# Replacements in a minibinder against SoxAX subunit A

The target is subunit A of the SoxAX cytochrome complex from Oceanospirillaceae.

Target sequence: MKTIKSMLLGAAFAVLSQTGMAAESGFTLETVNPEADRLALQAFYQERFAGVPLEDYVNGIYAIDPPSRKQWDALEEFPPYEFDLEEGEELFNTPFANGKGYADCFENGGIGIRQNYPYWNAEQGSIKTLEQEINECREQNGEQPLKWKKGDVAKISAYMAWTSRGKPFDIKIPENDPRALQAYLDGKKFFYSKRGQLNLSCANCHLQGSRLYIRADLPGPMLGHPTHFPVVRSKWGEIGTLHRRYEGCHRDTRSVPLPPQSDEFRKLEYFQTYMSNGLIVNGPGARK

Starting binder sequence: SEEEAEESFMKYMGIDDPDDLDEDDLFFLSYGKALAKAGAHITWPPENDLDFEDDPDDPDIERFPWEDPKTGKTFVARVRKDDEGNFVAERI

Folding the sequences together gives this model.
């Protein structure tokens, strides 16, 4: 905290501390109502970045930082994911050896349904991601599972996201299964938990640190983060999944990494995507 | 050993093929192998927090305190990158 020494006498210091704490995120770990949390997060960003429409948060940091937006606009003129989309469509439409395809595994033939992931699967007692369902579809049809972080799973996911562009996310937390709410709360707790050498949480960078320089980087807002995945990042030189990005955040904070599709990362995705309900699918994306 | 640290990491991350290790995997793997070479018993996930400290005299050096969970013996290493970008650890 930067102190104005001549002005911080007794009661004034205490009042300033209390008001600063109340404005940081719009909700706390103690709240247990996901819809109240979602609305509070939206209000937080509306107050912090006045004039930015909520729908623009599908563009991440580029919604709240005009200099970064200019650089990104140039990148999006020739999207680096264009070939990944073509390959993803080809892979999606290529039948398995048994004659079935991805269309047989997904509602509406796998078209225009990306906005419904991740979801709570009551039978398995777990969060299901799109990438998991892609690999389950393959295994159920005698095919080998794809690798989780990049390559064909990311290309297929990119195509499926493309077919959902413009559709709003509508992630469900079923009221008739309290384990679903617990999965949301576990993801929320993970998001707020400080970890690693730097003693930082996801929230420290992506709520408190949104559009604040942390060394040479500008962390994007938490709102809308999952909506534009999978992405091609300049640092990767290839398309990659949300969970690949999560591992990179663990490296950045010197935290113990988690495997892709771990229980923790699936619950984090559930929480983050629920918080973005009402925003449209904007994947695949290009990022720095 | 370095070999044990590598095998443990790949199993923990669910990686069967070394060609699938990405830049972040290699960061963690290289760090763990350097510590194992310096004498730490590294398995993944580690039983202790990865509680790295900055060296007070050199911002490019980190100090890694480690406590063996079975014996309680402590271990401190200075960790740096060499000219090729690989982690190297030296026990203090």
């Amino acid at each position: 905290m930067k102190t104005i020494k001549s002005m911080l006498l007794g009661a004034a210091f205490a009042v300033l501390s209390q008001t600063g704490m109340a404005a940081e995120s719009g909700f706390t770990l103690e709240t247990v109502n996901p819809e109240a949390d979602r609305l509070a997060l939206q209000a937080f960003y509306q107050e912090r970045f006045a004039g930015v429409p909520l729908e623009d948060y599908v563009n991440g940091i580029y919604a709240i930082d005009p200099p970064s937006r200019k650089q990104w606009d140039a990148l999006e003129e020739f999207p680096p994911y264009e070939f990944d989309l073509e390959e993803g469509e080809e892979l999606f439409n290529t039948p398995f050896a048994n004659g079935k395809g991805y269309a047989d595994c997904f509602e509406n033939g796998g078209i225009g349904i990306r906005q419904n992931y991740p979801y709570w699967n009551a039978e398995q007692g777990s969060i299901k991601t799109l990438e998991q369902e892609i690999n389950e579809c393959r295994e159920q049809n005698g095919e080998q599972p794809l690798k989780w972080k990049k390559g064909d799973v990311a290309k297929i996911s990119a195509y499926m996201a493309w077919t959902s562009r413009g559709k709003p996310f509508d992630i469900k937390i079923p009221e008739n299964d309290p384990r679903a709410l617990q999965a949301y709360l576990d993801g929320k707790k993970f998001f707020y938990s400080k970890r690693g050498q730097l003693n930082l949480s996801c929230a420290n960078c992506h709520l408190q640190g949104s559009r604040l320089y942390i060394r040479a980087d500008l962390p994007g807002p938490m709102l809308g983060h999952p909506t534009h995945f999978p992405v091609v990042r300049s640092k990767w030189g290839e398309i990659g999944t949300l969970h690949r990005r999560y591992e990179g955040c663990h490296r950045d904070t010197r935290s113990v990494p988690l495997p892709p599709q771990s229980d923790e990362f699936r619950k984090l995705e559930y929480f983050q995507t629920y918080m973005s309900n009402g925003l449209i699918v904007n994947g695949p994306g290009a990022r720095k | 050993s370095e070999e044990e640290a590598e095998e443990s990491f790949m199993k923990y991350m669910g990686i069967d093929d070394p060609d699938d290790l990405d830049e972040d995997d290699l960061f963690f793997l290289s760090y763990g192998k350097a510590l194992a070479k310096a004498g730490a018993h590294i398995t993944w996930p580690p039983e202790n927090d990865l509680d790295f400290e900055d060296d007070p005299d050199d911002p490019d050096i980190e100090r890694f305190p480690w406590e063996d969970p079975k014996t309680g013996k402590t271990f401190v290493a200075r960790v740096r990158k060499d000219d090729e970008g690989n982690f190297v650890a030296e026990r203090i």

All structures and binding effects here come from computation rather than measurement.

## Binder helix 2 and its surroundings

In trial 1, D24L is predicted to weaken the interaction with the target greatly. In the template, for now the starting binder, Asp24 lies against the target's Glu247 and Arg251 and forms a salt bridge with the arginine. Leucine offers bulk but no charge, and the variant cannot be placed reliably on the target. The charge pairing probably matters, and the template stays.

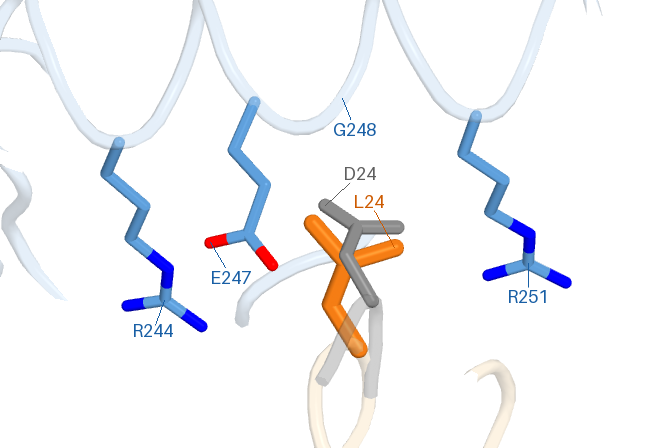
D24L overlaid on the template's pose near target Arg244, Glu247 and Arg251, with the old side chain gray, the new one orange and target residues blue. Throughout, dashed lines are the polar contacts of just the one model drawn; only those that persist from model to model count as bonds in the text.

After F28V in trial 2, the binder is expected to hold the target far more loosely than the template does. Its Phe28, also in helix 2, rests on the target's His250, Arg251 and Pro257. A short, branched valine probably cannot span that surface as a flat ring does. No dependable bound structure emerges, and phenylalanine is retained.

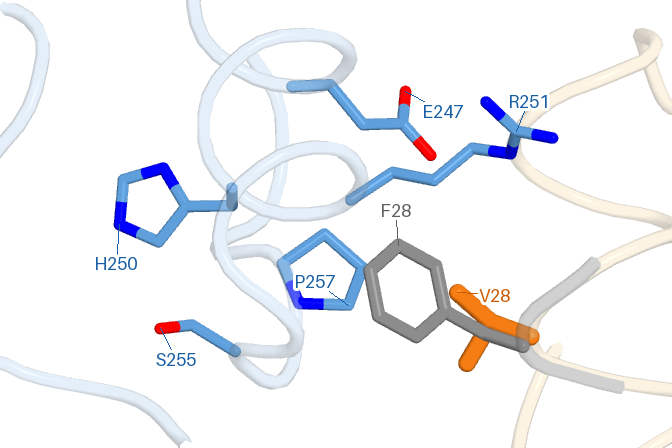
F28V beside target His250, Arg251 and Pro257.

Trial 3 alters the binder by Y12D and F28H, and its predicted grip loosens sharply. Binder Tyr12, in helix 1, hydrogen-bonds to the backbone of target Pro257 and leans on Pro259. Aspartate has neither its reach nor its ring, while histidine at 28 is smaller and more polar than phenylalanine. Either replacement could explain why the pose becomes uncertain, and neither is kept.

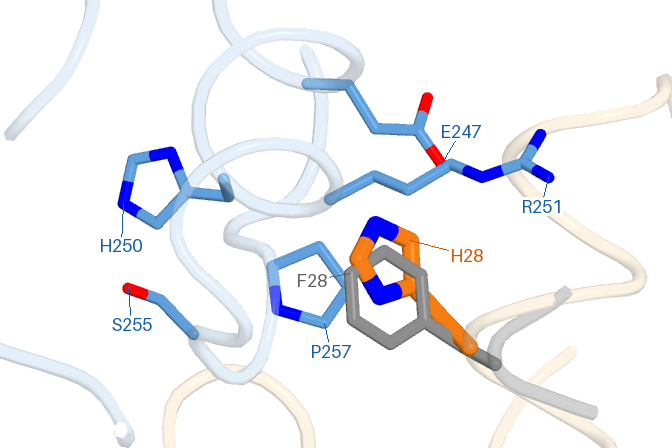
F28H with target His250, Arg251 and Pro257.

Versus the template, trial 4's D25K with L50R is predicted to bind far worse. Binder Asp25 forms a salt bridge with target Lys149, although it also sits near the like charge of Glu247. Lysine reverses both relationships. In a binder loop, arginine replaces a leucine that covers target Val256, bringing positive charge close to target Arg254. Both clashes are plausible, but without a trustworthy pose they remain inferences. The pair is dropped.

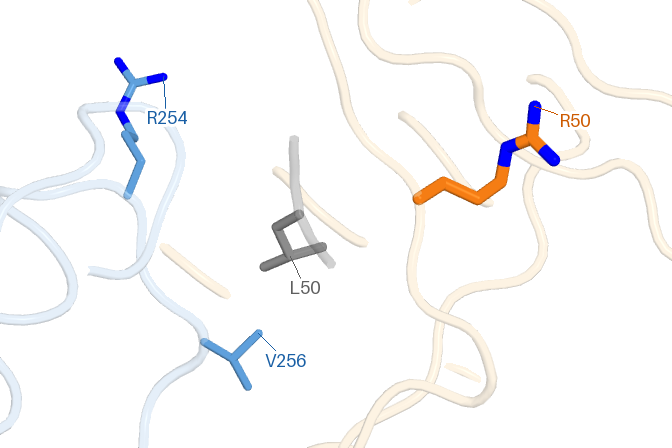
L50R overlaid on the template's pose, near target Arg254 and Val256.

In trial 5, D25Y and F52T together greatly weaken the computed interaction. Tyrosine cannot reproduce binder Asp25's salt bridge with target Lys149, and threonine removes the loop ring that rests on target Gln197. The binder finds no convincing position, so relieving the repulsion from target Glu247 seems insufficient to offset these losses. The template stands.

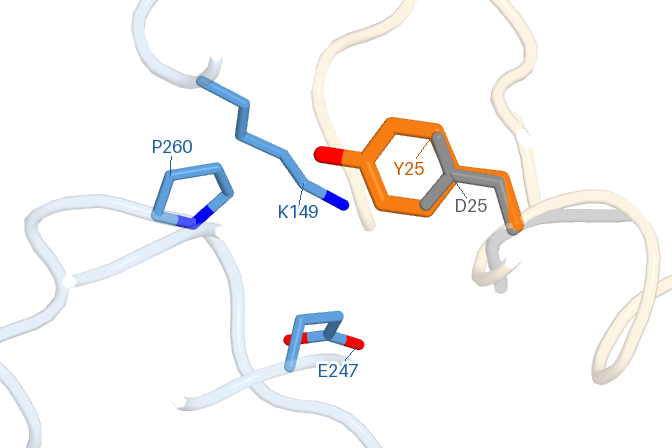
D25Y near target Lys149, Glu247 and Pro260.

With D22K in trial 6, the modelled hold is much looser than the template's. Binder Asp22, just before helix 2, pairs with both Lys149 and Arg244 of the target, despite the nearby Glu247. Lysine would face those positive groups with a positive charge of its own, and the binding mode becomes unclear. This lone replacement suggests that the site favors an acid, and aspartate stays.

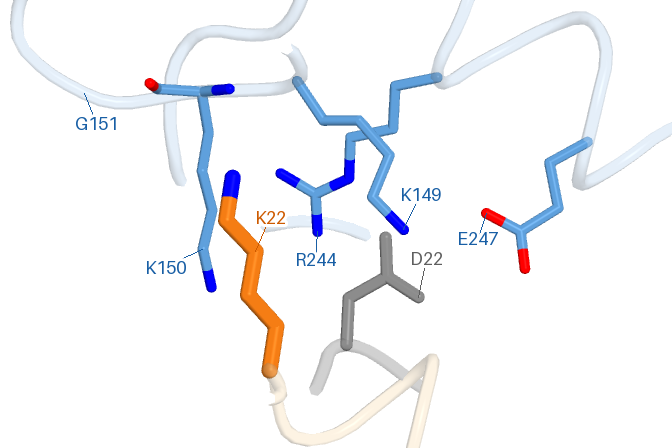
D22K overlaid on the template's pose, among target Lys149, Arg244 and Glu247.

Trial 7 introduces M13H and F28L, which loosen the predicted grip severely. Binder Met13 extends from helix 1 over the target's Pro257, Leu258 and Pro259, a nonpolar stretch that likely suits flexible methionine better than polar histidine. Leucine keeps position 28 hydrophobic but gives up its flat face. The complex is too uncertain to show which matters more, and both are discarded.

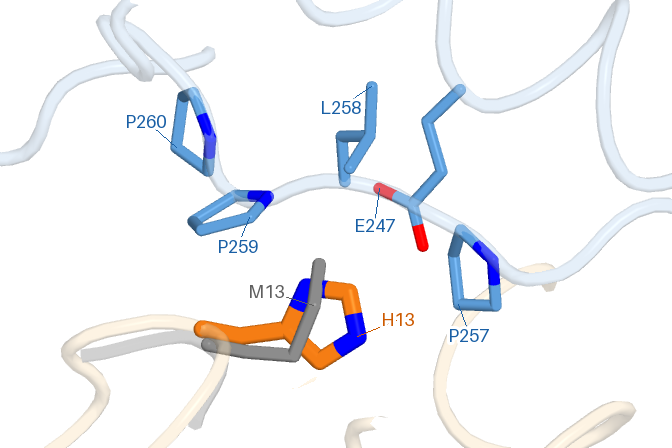
M13H overlaid on the template's pose, beside target Pro257, Leu258 and Pro259.

## The flanking contacts and helix 1

Compared with the template, D20L plus E62I in trial 8 is expected to bind worse. Binder Asp20, in a loop, forms a salt bridge with target Lys147, and binder Glu62, in strand 1, forms one with Arg254. Hydrophobic side chains can supply neither, and no reliable pose results. The drop is milder than in the earlier trials, but the acids are retained.

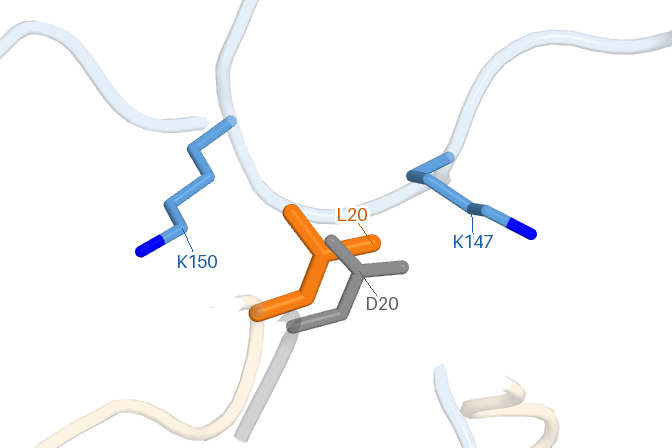
D20L near target Lys147 and Lys150.

Trial 9's F9Y and M13I weaken the predicted interaction. In helix 1, binder Phe9 only grazes target Pro257, so an added hydroxyl has no obvious contact to improve. Isoleucine keeps position 13 nonpolar, but it is shorter and branches near the backbone, and may not follow target Pro257 through Pro259 as methionine does. The variant's placement is doubtful, and it is set aside.

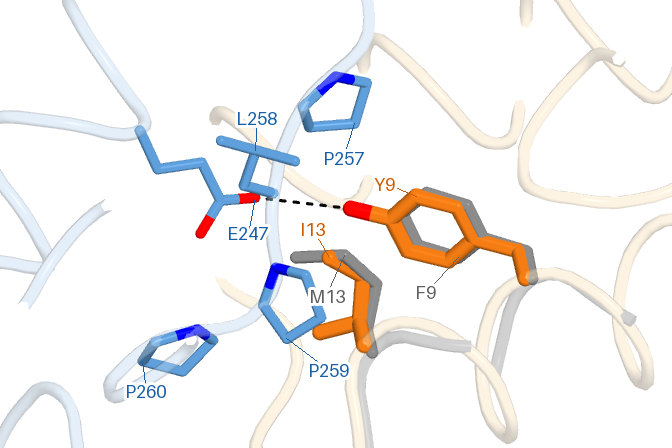
F9Y and M13I beside target Pro257, Leu258 and Pro259.

After T43D and W44F in trial 10, the binder is computed to hold on more loosely than the template. In this binder loop, Thr43 makes no lasting contact, while Trp44 lies on target Pro257. The smaller phenylalanine may cover the proline less well, or the new charge may disturb the loop. There is no firm pose to separate these explanations, and the template is unchanged.

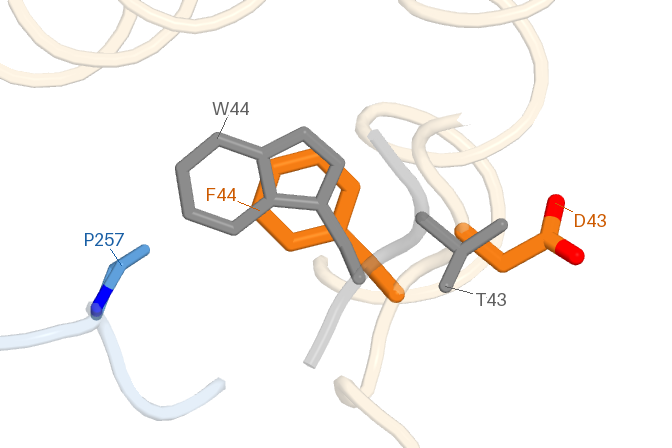
T43D and W44F with target Pro257.

Trial 11 alters the binder by Y12L and E23Y, and its modelled grip is greatly loosened. Leucine cannot make binder Tyr12's hydrogen bond to the backbone of target Pro257. Binder Glu23, in helix 2, hydrogen-bonds to target Trp236 and pairs with Arg244, and a neutral, bulky tyrosine forfeits that salt bridge. The bound arrangement is unresolved, and neither replacement carries forward.

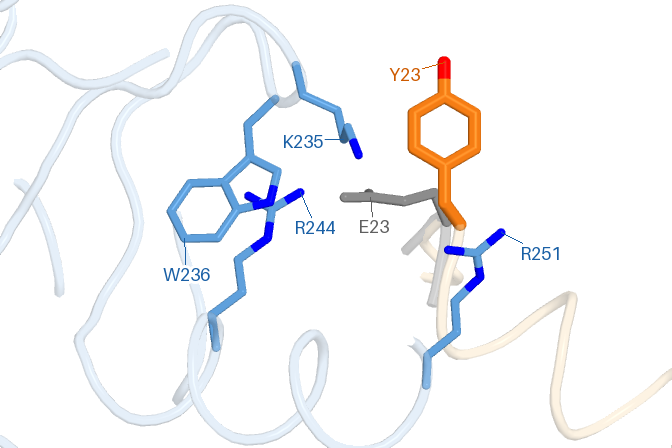
E23Y among target Lys235, Trp236 and Arg244.

## Around the target's Arg251 to Pro259 stretch

Versus the template, F28Y with D51K in trial 12 is predicted to bind better. Binder Tyr28 keeps the ring against target Arg251 and Pro257, no longer packs on His250, and adds hydrogen bonds to the backbone of Arg251 and Ser255. In the binder loop, Asp51 has no consistent contact, and Lys51 merely brushes target Gln197. The tyrosine is the likelier contributor, though it is not tested alone. Set beside valine, histidine and leucine, it suggests that position 28 needs a full six-membered aromatic ring. This variant becomes the template.

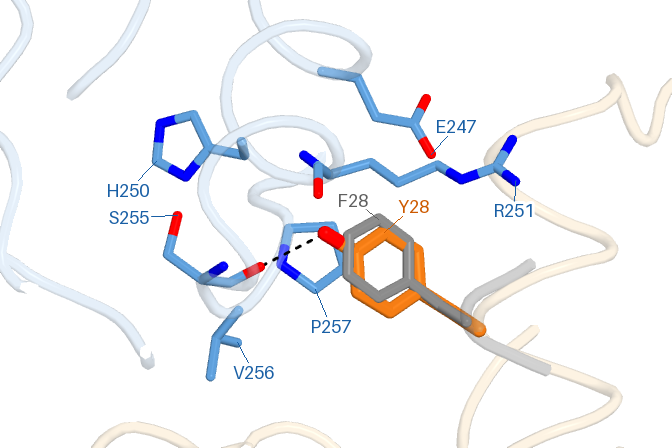
F28Y with target His250, Arg251, Ser255 and Pro257.

In trial 13, F9D and M13I greatly weaken the computed interaction. Aspartate puts a charge where binder Phe9 lightly meets target Pro257, and isoleucine again replaces the methionine lying along the target's proline-rich loop. No credible pose is found. The loss exceeds that of trial 9, perhaps because the ring at 9 helps support the binder's fold, but the templates differ too. Neither replacement is adopted.

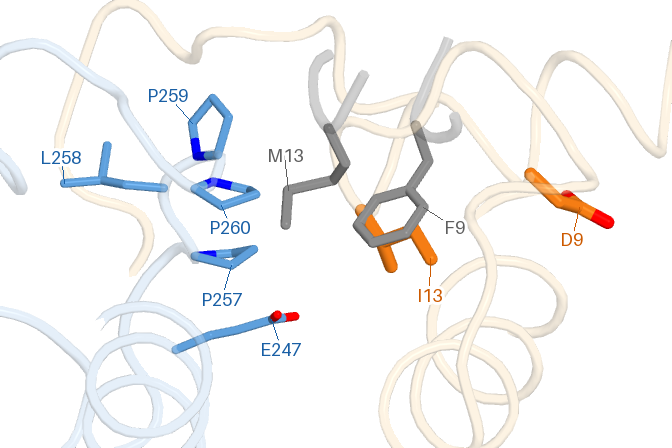
F9D and M13I overlaid on the template's pose, near target Pro257, Leu258 and Pro259.

After trial 14's F9Y and D25Q, the expected hold is far looser than the template's. Binder position 9 keeps a ring near target Pro257, but neutral glutamine cannot form Asp25's salt bridge with target Lys149, and the pose is again uncertain. Every replacement of Asp25 has fared badly, which hints that its charge matters, although each comes with a second change. The template is kept.

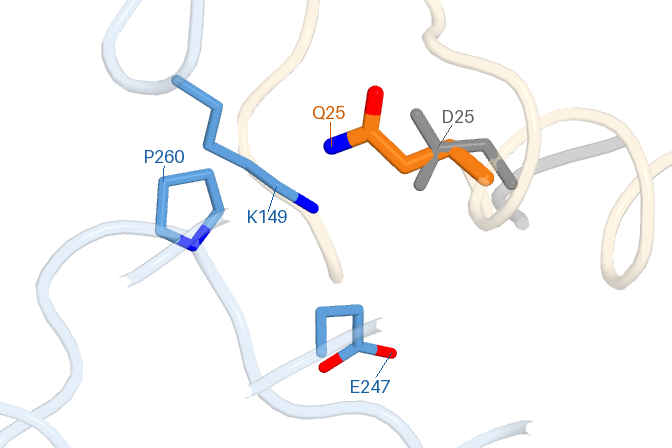
D25Q near target Lys149, Glu247 and Pro260.

Trial 15 alters the binder by L50F alone, and its predicted grip tightens. Binder Leu50 contacts only target Val256, whereas Phe50 spreads across Arg254, Ser255 and Val256. The broader ring probably helps by covering more of this loop without adding a charge. Phe50 joins Tyr28 and Lys51 in the template.

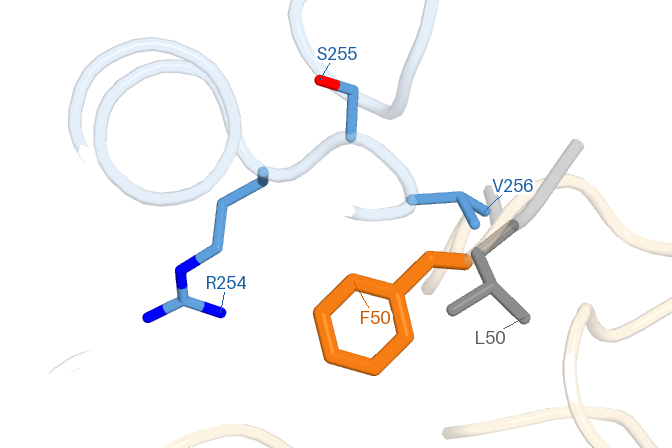
L50F against target Arg254, Ser255 and Val256.

Relative to the template, Y12L with F50Q in trial 16 is modelled to bind far worse. Binder Leu12 still rests on target Pro259 but loses both the packing and the hydrogen bond at Pro257. Binder Gln50 only skims target Val256. Elsewhere, binder Met13 trades target Pro257 for Glu247, and the binder's hydrogen bond to target Gln197 passes from the Phe52 backbone to Asp54. The thinner coverage of the target loop likely explains the loss, and both rings are retained.

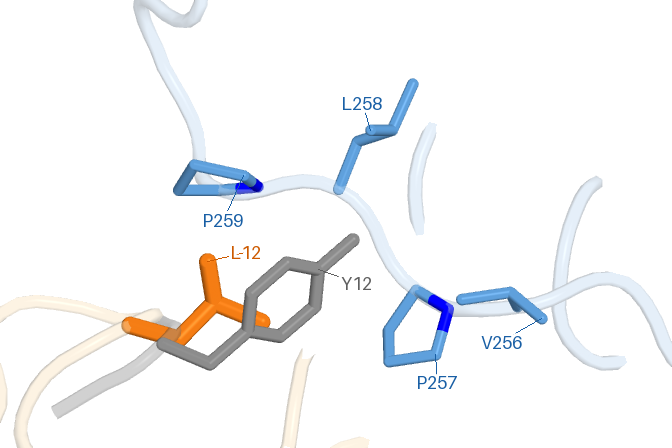
Y12L beside target Val256, Pro257, Leu258 and Pro259.

## Binder strand 1 and the loop at position 85

In trial 17, W66F and G85I greatly strengthen the predicted interaction. Neither binder position, 66 in strand 1 or 85 in a loop, touches the target consistently before or after. New packing appears elsewhere: binder Met13 on target Glu247, binder Asp49 on target Gly196, and binder Phe52 on target Leu198. The replacements may adjust the binder's fold, but their own contacts do not explain the gain, and neither can be credited alone. Both enter the template.

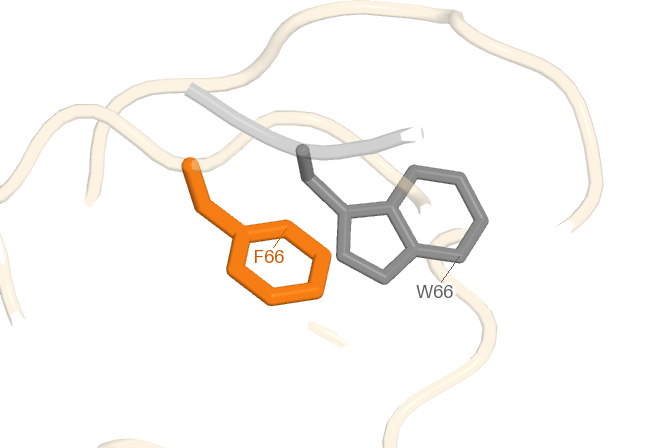
W66F, with no target residue close enough to be drawn.

## The resulting interface

The best design carries F28Y, L50F, D51K, W66F and G85I. It is predicted to bind far better than the starting binder, and its modelled interface is well defined.

Final binder sequence: SEEEAEESFMKYMGIDDPDDLDEDDLFYLSYGKALAKAGAHITWPPENDFKFEDDPDDPDIERFPFEDPKTGKTFVARVRKDDEINFVAERI

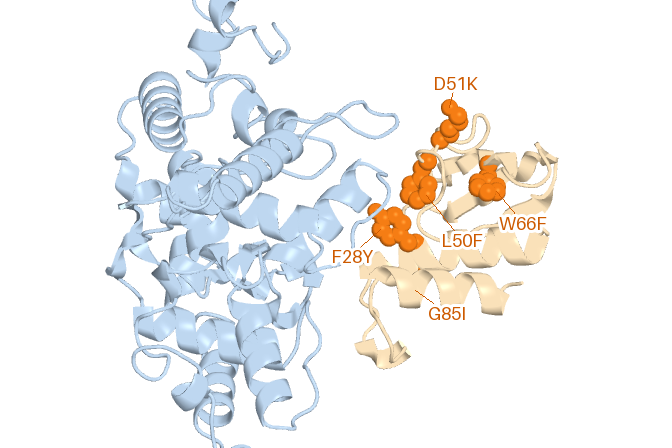
The final complex, with the target pale blue, the binder pale orange and side chains that differ from the start as orange spheres.

The predictions favor acids facing the target's basic residues. Binder Asp22 pairs with target Lys149 and Arg244, and binder Asp24 with target Arg251, and these have the clearest support because each is replaced alone. Binder Asp20, Glu23, Asp25 and Glu62 extend the pattern to target Lys147, Arg244, Lys149 and Arg254, respectively. In the final model, binder Glu84 also reaches target Arg251 and Arg254.

They also favor broad, mostly aromatic coverage of the target from Arg251 to Pro259. Tyrosines at binder positions 12 and 28 combine packing with hydrogen bonds to the target backbone. Phenylalanine at 50 covers target Arg254 to Val256, Met13 and Trp44 of the binder meet target Pro257, and binder Phe52 reaches target Gln197 and Leu198. Away from the interface, Phe66 and Ile85 are favored as a pair.

The predictions argue against neutralizing or reversing the acids, even near target Glu247, against shrinking the contacting rings or replacing Met13, and against polar side chains at binder position 50, though much of that evidence comes from paired replacements.